The binder covers a largely helical surface of a post-transcriptional regulator from Bacilli, where aromatic and aliphatic side chains lie alongside polar and charged ones. The structures and binding effects described here all come from computation, not measurement.

Target sequence: MNQSHQYGRFYKQVKPALESKIEEFKIFGYEQVKEKELWDYLTKKKWKKPKEEVQMYEIIADILSAKIGDVMNFTTVEAFKLGDFTLDDEEERKELLK

Starting minibinder, 87 residues: SDDDEEEREAARRRAAERELRENRRLKDDFIERLARRNPEKAKRLKRPFDTVEEIAERDSPVSGLEIYAAAVSEMLREAEEEERRSR

Computed backbone of the complex, before any changes:
Amino acid sequence: MNQSHQYGRFYKQVKPALESKIEEFKIFGYEQVKEKELWDYLTKKKWKKPKEEVQMYEIIADILSAKIGDVMNFTTVEAFKLGDFTLDDEEERKELLK
Amino acid sequence: SDDDEEEREAARRRAAERELRENRRLKDDFIERLARRNPEKAKRLKRPFDTVEEIAERDSPVSGLEIYAAAVSEMLREAEEEERRSR
């Protein structure tokens, strides 16, 4: 798990909320979203500009209110960036990322 | 004064706690309705909501309770929407 993010120091304390959210996603048929994908979405997109003095309840609430559509969209885009696609054409990449 | 500020904060806390209780009532109703169609899903779905209640029951500041109340409302709205899609 990526612990380098500024909010990584809260990971252990918020892990129950992460686990709860993953179970919620699983119940609605999104079993492919694991804790890693949820944490990556939160740290790389939701908290791209972290607060200097964040409260733990803000972090927990962001986890609990994460929308599956947003997490899935981020995860899909990240998979294209890391996967085997070889699209060097910027226009084709733009169309896939829409 | 300090006494007036404490009274206002206490009122905010009571309001947030009332909202959390109402959200629990609405959640219980949703779970009961879901159980008539899909009892296993209803049983599993109870746990995420129980987790939020446990977190809120810890010694949370008023701002935390207010944010948790909003989060539960959103969780319930999303769950109802996902259930409608699966019909």

From its second helix, the binder rests Lys41, Arg44 and Leu45 on target Ile27, with Arg44 also forming a salt bridge to target Glu23. Binder Pro48, Val52 and Ile55 meet target Glu24, Leu64 and Ile60, respectively. The third helix sets Ile67 and Tyr68 against target Tyr57, and Ala79 and Glu82 against target Phe28.

## Round 1: M75R

Where M75R is made, the binder's predicted affinity climbs. Met75, in the third helix, lies against target Leu64. The arginine instead forms a salt bridge with target Glu24 and hydrogen bonds with target Ser20, including its backbone. These polar links plausibly outweigh the repulsion from nearby target Lys21. Binder Pro48 also gains a backbone hydrogen bond to target Ser20, and the variant becomes the current lead.

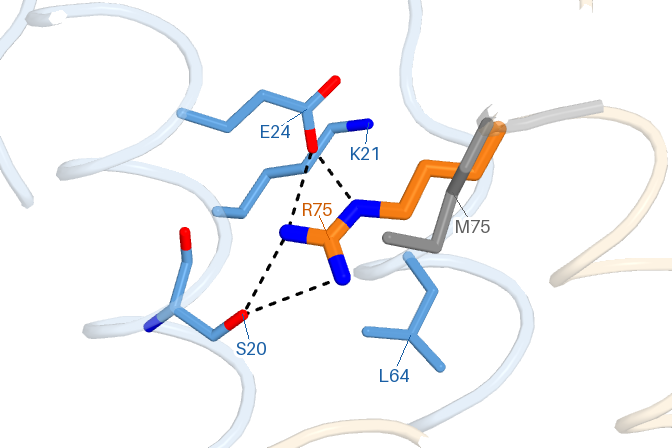
M75R beside target Ser20, Lys21, Glu24 and Leu64, with the old side chain gray, the new one orange and target residues blue. Dashes in these pictures mark polar contacts in a single prediction; the text follows the consensus of the predictions, so the two can differ.

## Round 2: I55F and S63D

The variant with I55F and S63D, built from the current lead, is predicted to be much the weaker binder. Binder Ile55 touches target Pro16 and Ile60, and phenylalanine extends this to Ala17. Early in the third helix, Asp63 leans on target Tyr57, which serine only grazes. Although these contacts grow, binder Leu45 loses target Glu24 and binder Glu82 loses target Ile68, suggesting a poorer overall fit. Neither replacement is kept.

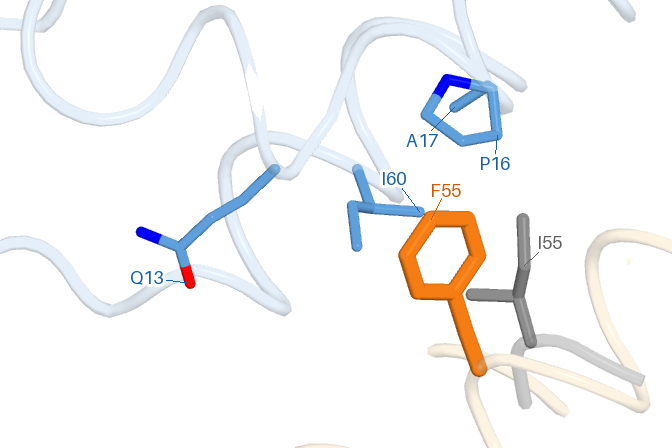
I55F with target Gln13, Pro16, Ala17 and Ile60.

## Round 3: D59A and Y68L

Introducing D59A and Y68L brings a steep decline in modelled binding. Binder loop position 59 makes no lasting target contact in either form. Leu68 keeps the tyrosine's partners, target Tyr57 and Ile60, and adds Ala61, but contacts with target Glu24, Ser65 and Ile68 lapse elsewhere. Leucine may substitute poorly for a broad aromatic ring, though the loop change could also matter. The lead stands.

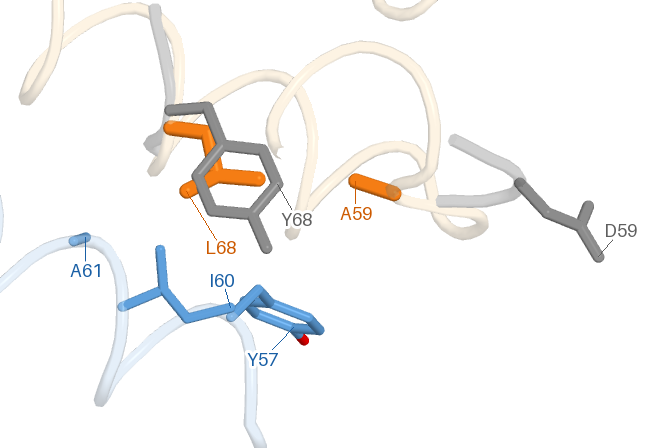
Y68L and D59A with target Tyr57, Ile60 and Ala61.

## Round 4: I55F

Where I55F is made alone, predicted affinity drops sharply. Isoleucine fits against target Pro16 and Ile60, whereas the phenylalanine variant cannot be placed reliably on the target. The ring is probably too bulky for this part of the second helix. It is harmful even without S63D and is discarded again.

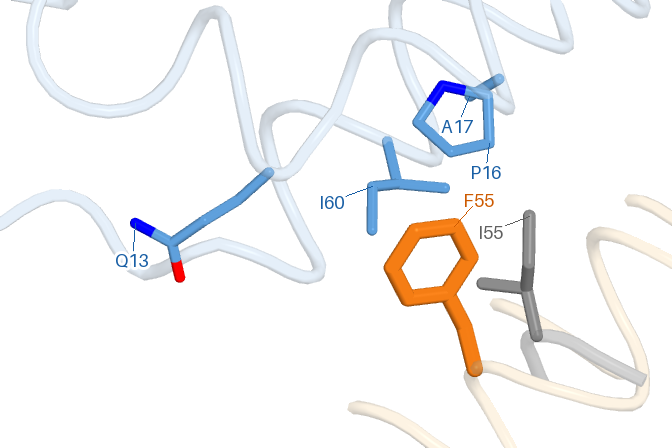
I55F near target Gln13, Pro16, Ala17 and Ile60.

## Round 5: R44L, R47G, Y68E and A79R

Derived from the current lead, the variant with R44L, R47G, Y68E and A79R is expected to bind far more weakly. No dependable arrangement emerges, so only the old contacts offer clues. Leu44 cannot keep the salt bridge to target Glu23, Glu68 brings charge to target Tyr57 and Ile60, and Arg79 puts a long side chain where alanine meets target Phe28. Binder Arg47 has no regular partner, but glycine may loosen its helix. All four are dropped.

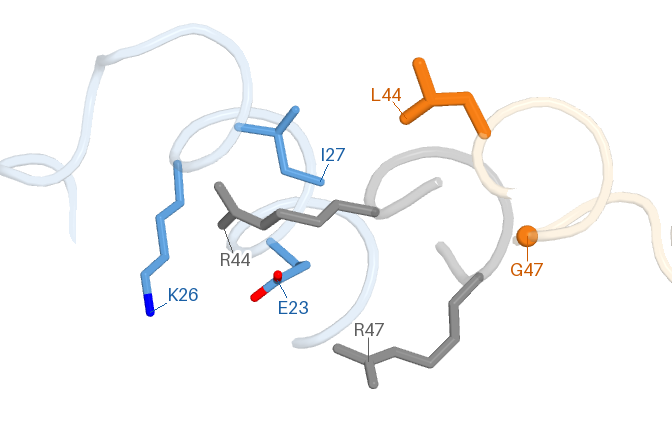
R44L and R47G, overlaid on the earlier design's pose, with target Glu23, Lys26 and Ile27.

## Round 6: S63L and A71F

Introducing S63L and A71F causes a large decline in computed binding. In the lead's third helix, Ser63 brushes target Tyr57 and Ala71 sits against target Ala61 and Leu64. The variant's placement is uncertain. A phenyl ring may not fit where a methyl group sufficed, although a cost from Leu63 cannot be excluded. The lead is unchanged.

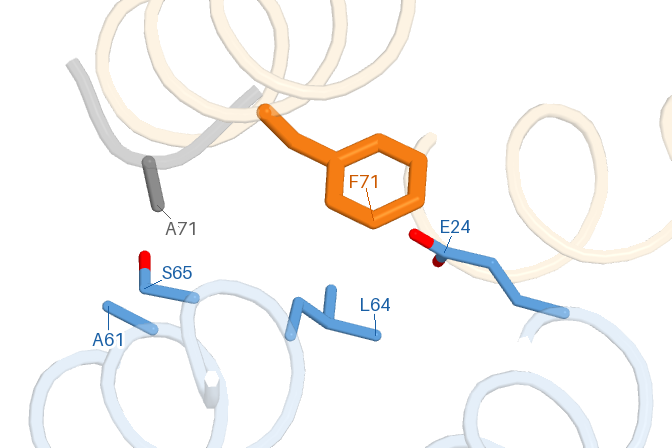
A71F with target Glu24, Ala61, Leu64 and Ser65.

## Round 7: L45Y

With L45Y, the binder's predicted affinity falls a long way. Leu45 nestles against target Glu24, Ile27 and Phe28, while the tyrosine variant finds no well-defined position. This mostly nonpolar site seems unable to accommodate a larger ring bearing a hydroxyl, and leucine stays.

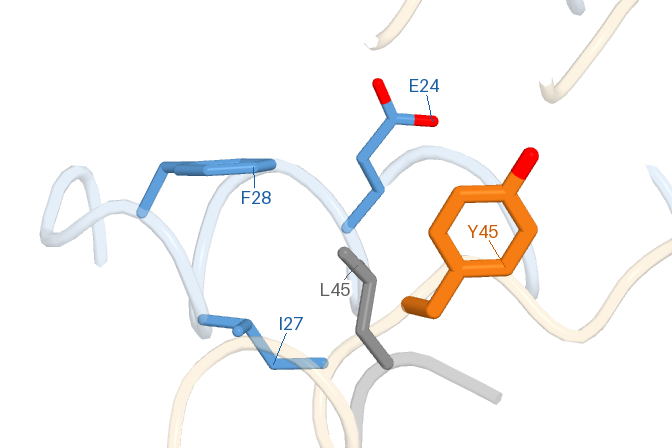
L45Y, superimposed on the earlier design's pose, with target Glu24, Ile27 and Phe28.

## Round 8: L45M and R47N

The variant with L45M and R47N is modelled as a much weaker binder than the current lead. Its contacts cannot be assigned with confidence. Flexible methionine may match target Ile27 and Phe28 less well than branched leucine. Alternatively, asparagine may weaken the second helix, even though Arg47 holds no steady target contact. Both are set aside.

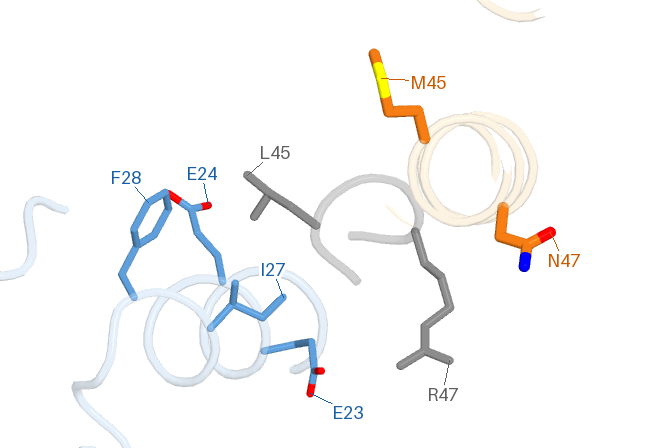
L45M and R47N, placed on the earlier design's pose, with target Glu23, Glu24, Ile27 and Phe28.

## Round 9: P48V and E78D

Introducing P48V and E78D yields an improvement in predicted binding. Val48 retains proline's backbone hydrogen bond to target Ser20 and its packing against Ser20 and Glu23, and also reaches target Glu24. Removing proline may regularize the second helix as well. In the third helix, Glu78 touches target Lys67 and hydrogen bonds to the backbone of target Ile68, whereas the shorter Asp78 forms a salt bridge with that lysine. Either replacement could account for the gain, and both enter the current lead.

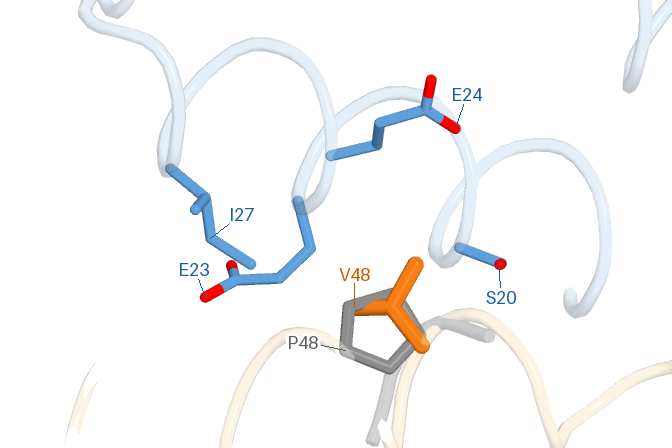
P48V with target Ser20, Glu23, Glu24 and Ile27.

## Round 10: V48L

Where V48L is made, computed affinity declines. Leucine still touches target Glu23 and Glu24 but gives up both the packing and the backbone hydrogen bond with target Ser20. Binder Lys41 and Ile55 also lose target Phe28 and Ile60, respectively, as though the longer side chain were propping the helix away. Valine is retained.

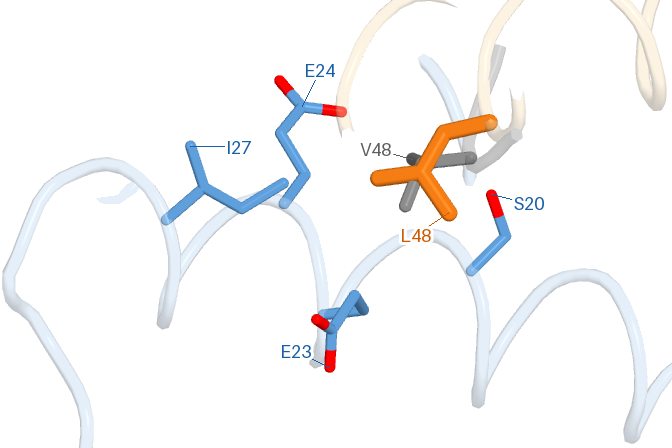
V48L with target Ser20, Glu23, Glu24 and Ile27.

## Round 11: K41Y and A71S

Built from the current lead, the variant with K41Y and A71S is by far the weaker binder in prediction. Binder Lys41 lies across target Ile27 and Phe28, and binder Ala71 meets target Ala61, but the variant has no trustworthy bound structure. A rigid ring may not mimic lysine's pliable chain, or serine's hydroxyl may be costly in a nonpolar contact. Neither is carried forward.

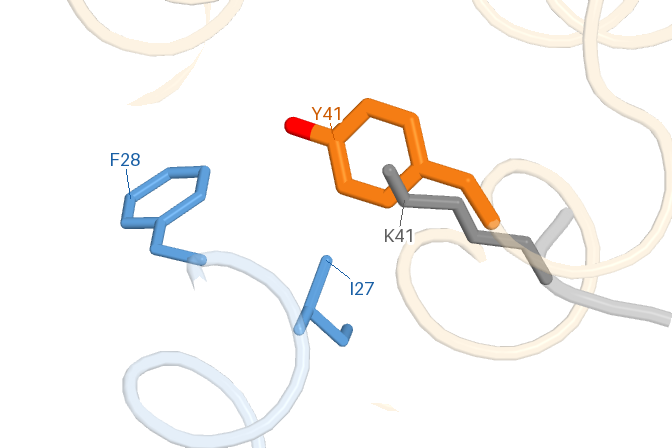
K41Y with target Ile27 and Phe28.

## Round 12: Y68D

Introducing Y68D produces a severe decline in expected binding. Tyrosine covers target Tyr57 and Ile60, and with aspartate the binder has no convincing placement. This single replacement shows that position 68 matters in itself. Since variants carrying leucine or glutamate also fare badly, the likely requirement is a broad aromatic surface. Tyr68 remains.

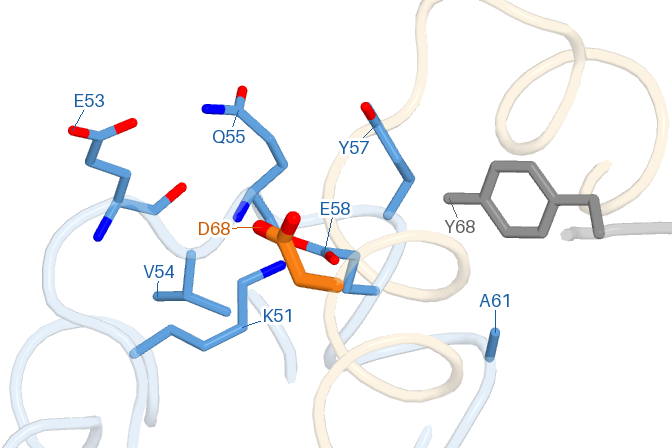
Y68D, overlaid on the earlier design's pose, with target residues including Val54, Tyr57, Glu58 and Ala61.

## Round 13: F49M and I67G

Where F49M and I67G are made, modelled affinity falls steeply. In the second helix, Phe49 only skims target Glu24, and methionine makes no persistent contact. Binder Ile67 rests on target Tyr57, whereas glycine leaves just a faint touch on target Ala61. Lost packing and a more flexible third helix are plausible causes, though the two replacements are not separated. The lead is kept.

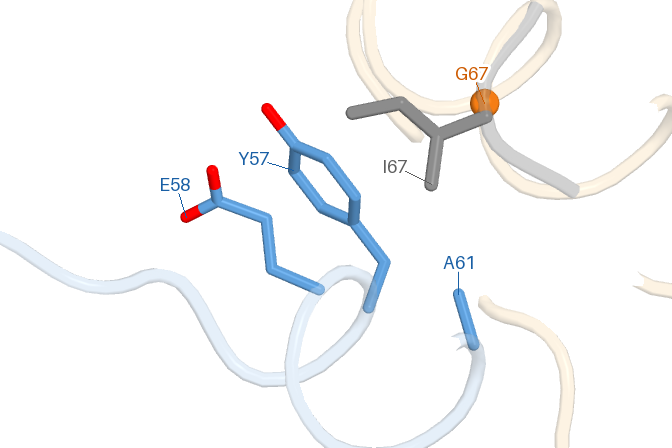
I67G with target Tyr57, Glu58 and Ala61.

## Round 14: E5D, E7P, E32A and L34V

The variant with E5D, E7P, E32A and L34V, made from the current lead, is predicted to be the stronger binder. All four lie in the first helix and have no sustained target contact before or after. Elsewhere, binder Ser63 gains a hydrogen bond to target Tyr57. The effect may be indirect, and the contacts do not reveal which replacement is responsible. All four join the current lead.

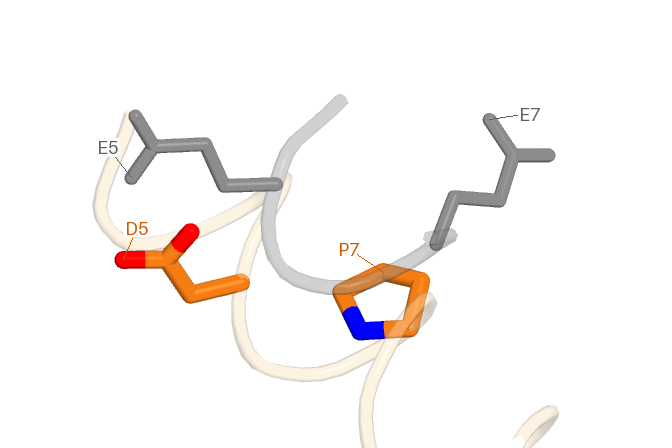
E5D and E7P, with no target residue near enough to be drawn.

## Round 15: Y68E, E74R, D78L and A79F

Introducing Y68E, E74R, D78L and A79F leads to a large loss of predicted binding. In the lead, Glu74 and Asp78 both form salt bridges with target Lys67, which neither arginine nor leucine can do. Glu68 removes the ring facing target Tyr57 and Ile60, and Phe79 may crowd target Phe28. The variant's bound geometry is unresolved, so the loss cannot be apportioned, and the set is rejected.

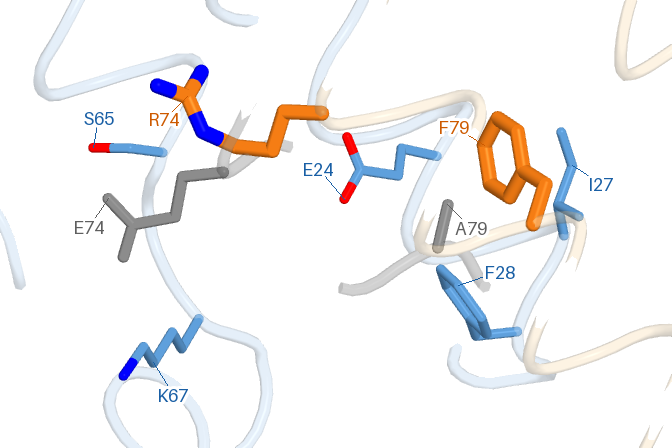
A79F and E74R with target Glu24, Ile27, Phe28, Ser65 and Lys67.

## Round 16: V52T and E82I

Where V52T and E82I are made, predicted affinity is roughly preserved. Threonine, similar in shape to valine, maintains the contact with target Leu64. Late in the third helix, Ile82 keeps target Phe28 but trades glutamate's packing and hydrogen bond with target Tyr30 for contact with target Ile68. Binder Arg75 loses a hydrogen bond to target Ser20 while escaping the like charge of target Lys21. Gains and losses appear to cancel, and the current lead stays.

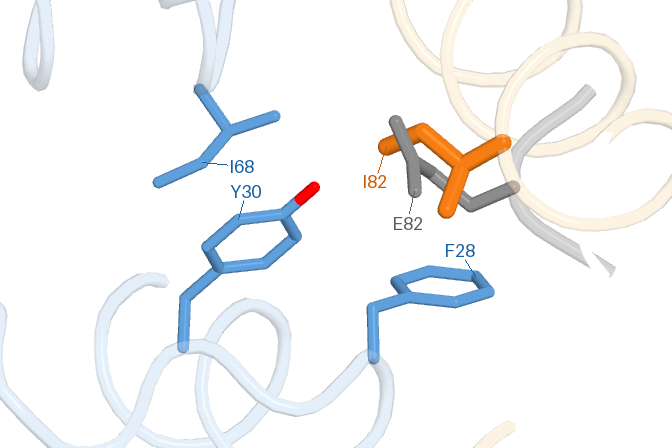
E82I with target Phe28, Tyr30 and Ile68.

## Round 17: K41F, F49V, A71V and E83M

The variant with K41F, F49V, A71V and E83M is computed to bind much more weakly than the current lead. It adopts no reliable position on the target. Binder Phe49 and Glu83 are only marginal partners of target Glu24 and Phe28, respectively. Suspicion therefore falls more on replacing Lys41 over target Ile27 and Phe28, or enlarging Ala71 against target Ala61, though neither is tested alone. None is adopted.

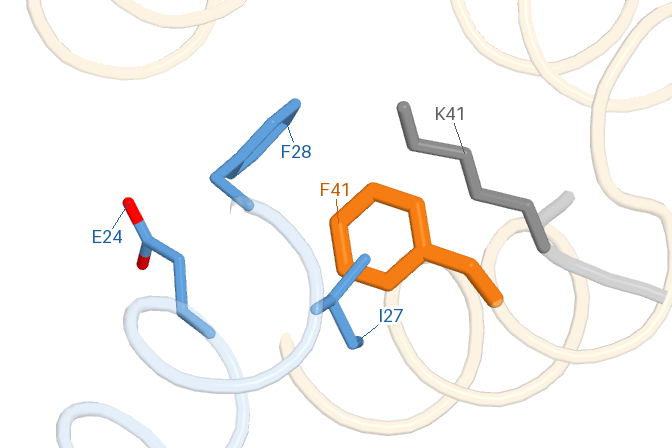
K41F, superimposed on the earlier design's pose, with target Glu24, Ile27 and Phe28.

## What the target asks of a binder

The best design is the lead from round 14, which carries E5D, E7P, E32A, L34V, P48V, M75R and E78D. It is predicted to bind far better than the starting design, with a confidently modelled interface.

Final sequence: SDDDDEPREAARRRAAERELRENRRLKDDFIARVARRNPEKAKRLKRVFDTVEEIAERDSPVSGLEIYAAAVSERLRDAEEEERRSR

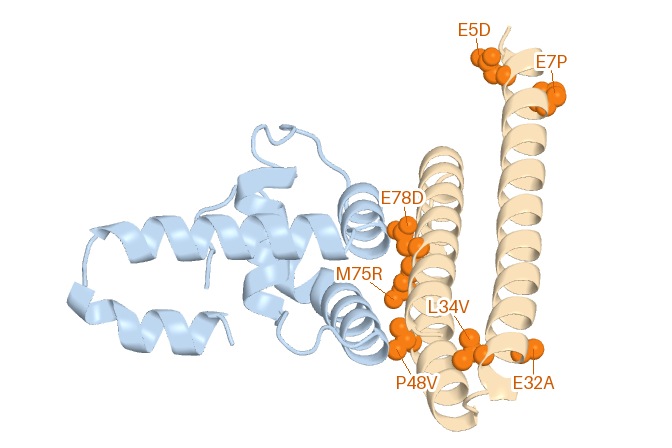
The final complex, with the target pale blue, the binder pale orange and side chains that differ from the start as orange spheres.

The predictions favor closely fitted side chains on the binder's second and third helices. Single replacements give the clearest evidence, supporting leucine at 45 against target Ile27 and Phe28, valine over leucine at 48 beside target Ser20, isoleucine over phenylalanine at 55, and tyrosine at 68 against target Tyr57 and Ile60. Combined replacements suggest, less firmly, keeping the binder's flexible Lys41, hydrophobic Ile67, and small Ala71 and Ala79. Binder positions 52 and 82 tolerate threonine and isoleucine as a pair.

Around this packing, the predictions favor complementary charges: binder Arg44 and Arg75 opposite target Glu23 and Glu24, and binder Glu74 and Asp78 opposite target Lys67, although only Arg75 is tested in isolation. They argue against adding aromatic bulk at snug aliphatic sites and against an acidic side chain at binder position 68. More tentatively, they also disfavor removing the salt bridges or placing glycine within the helices that carry the interface.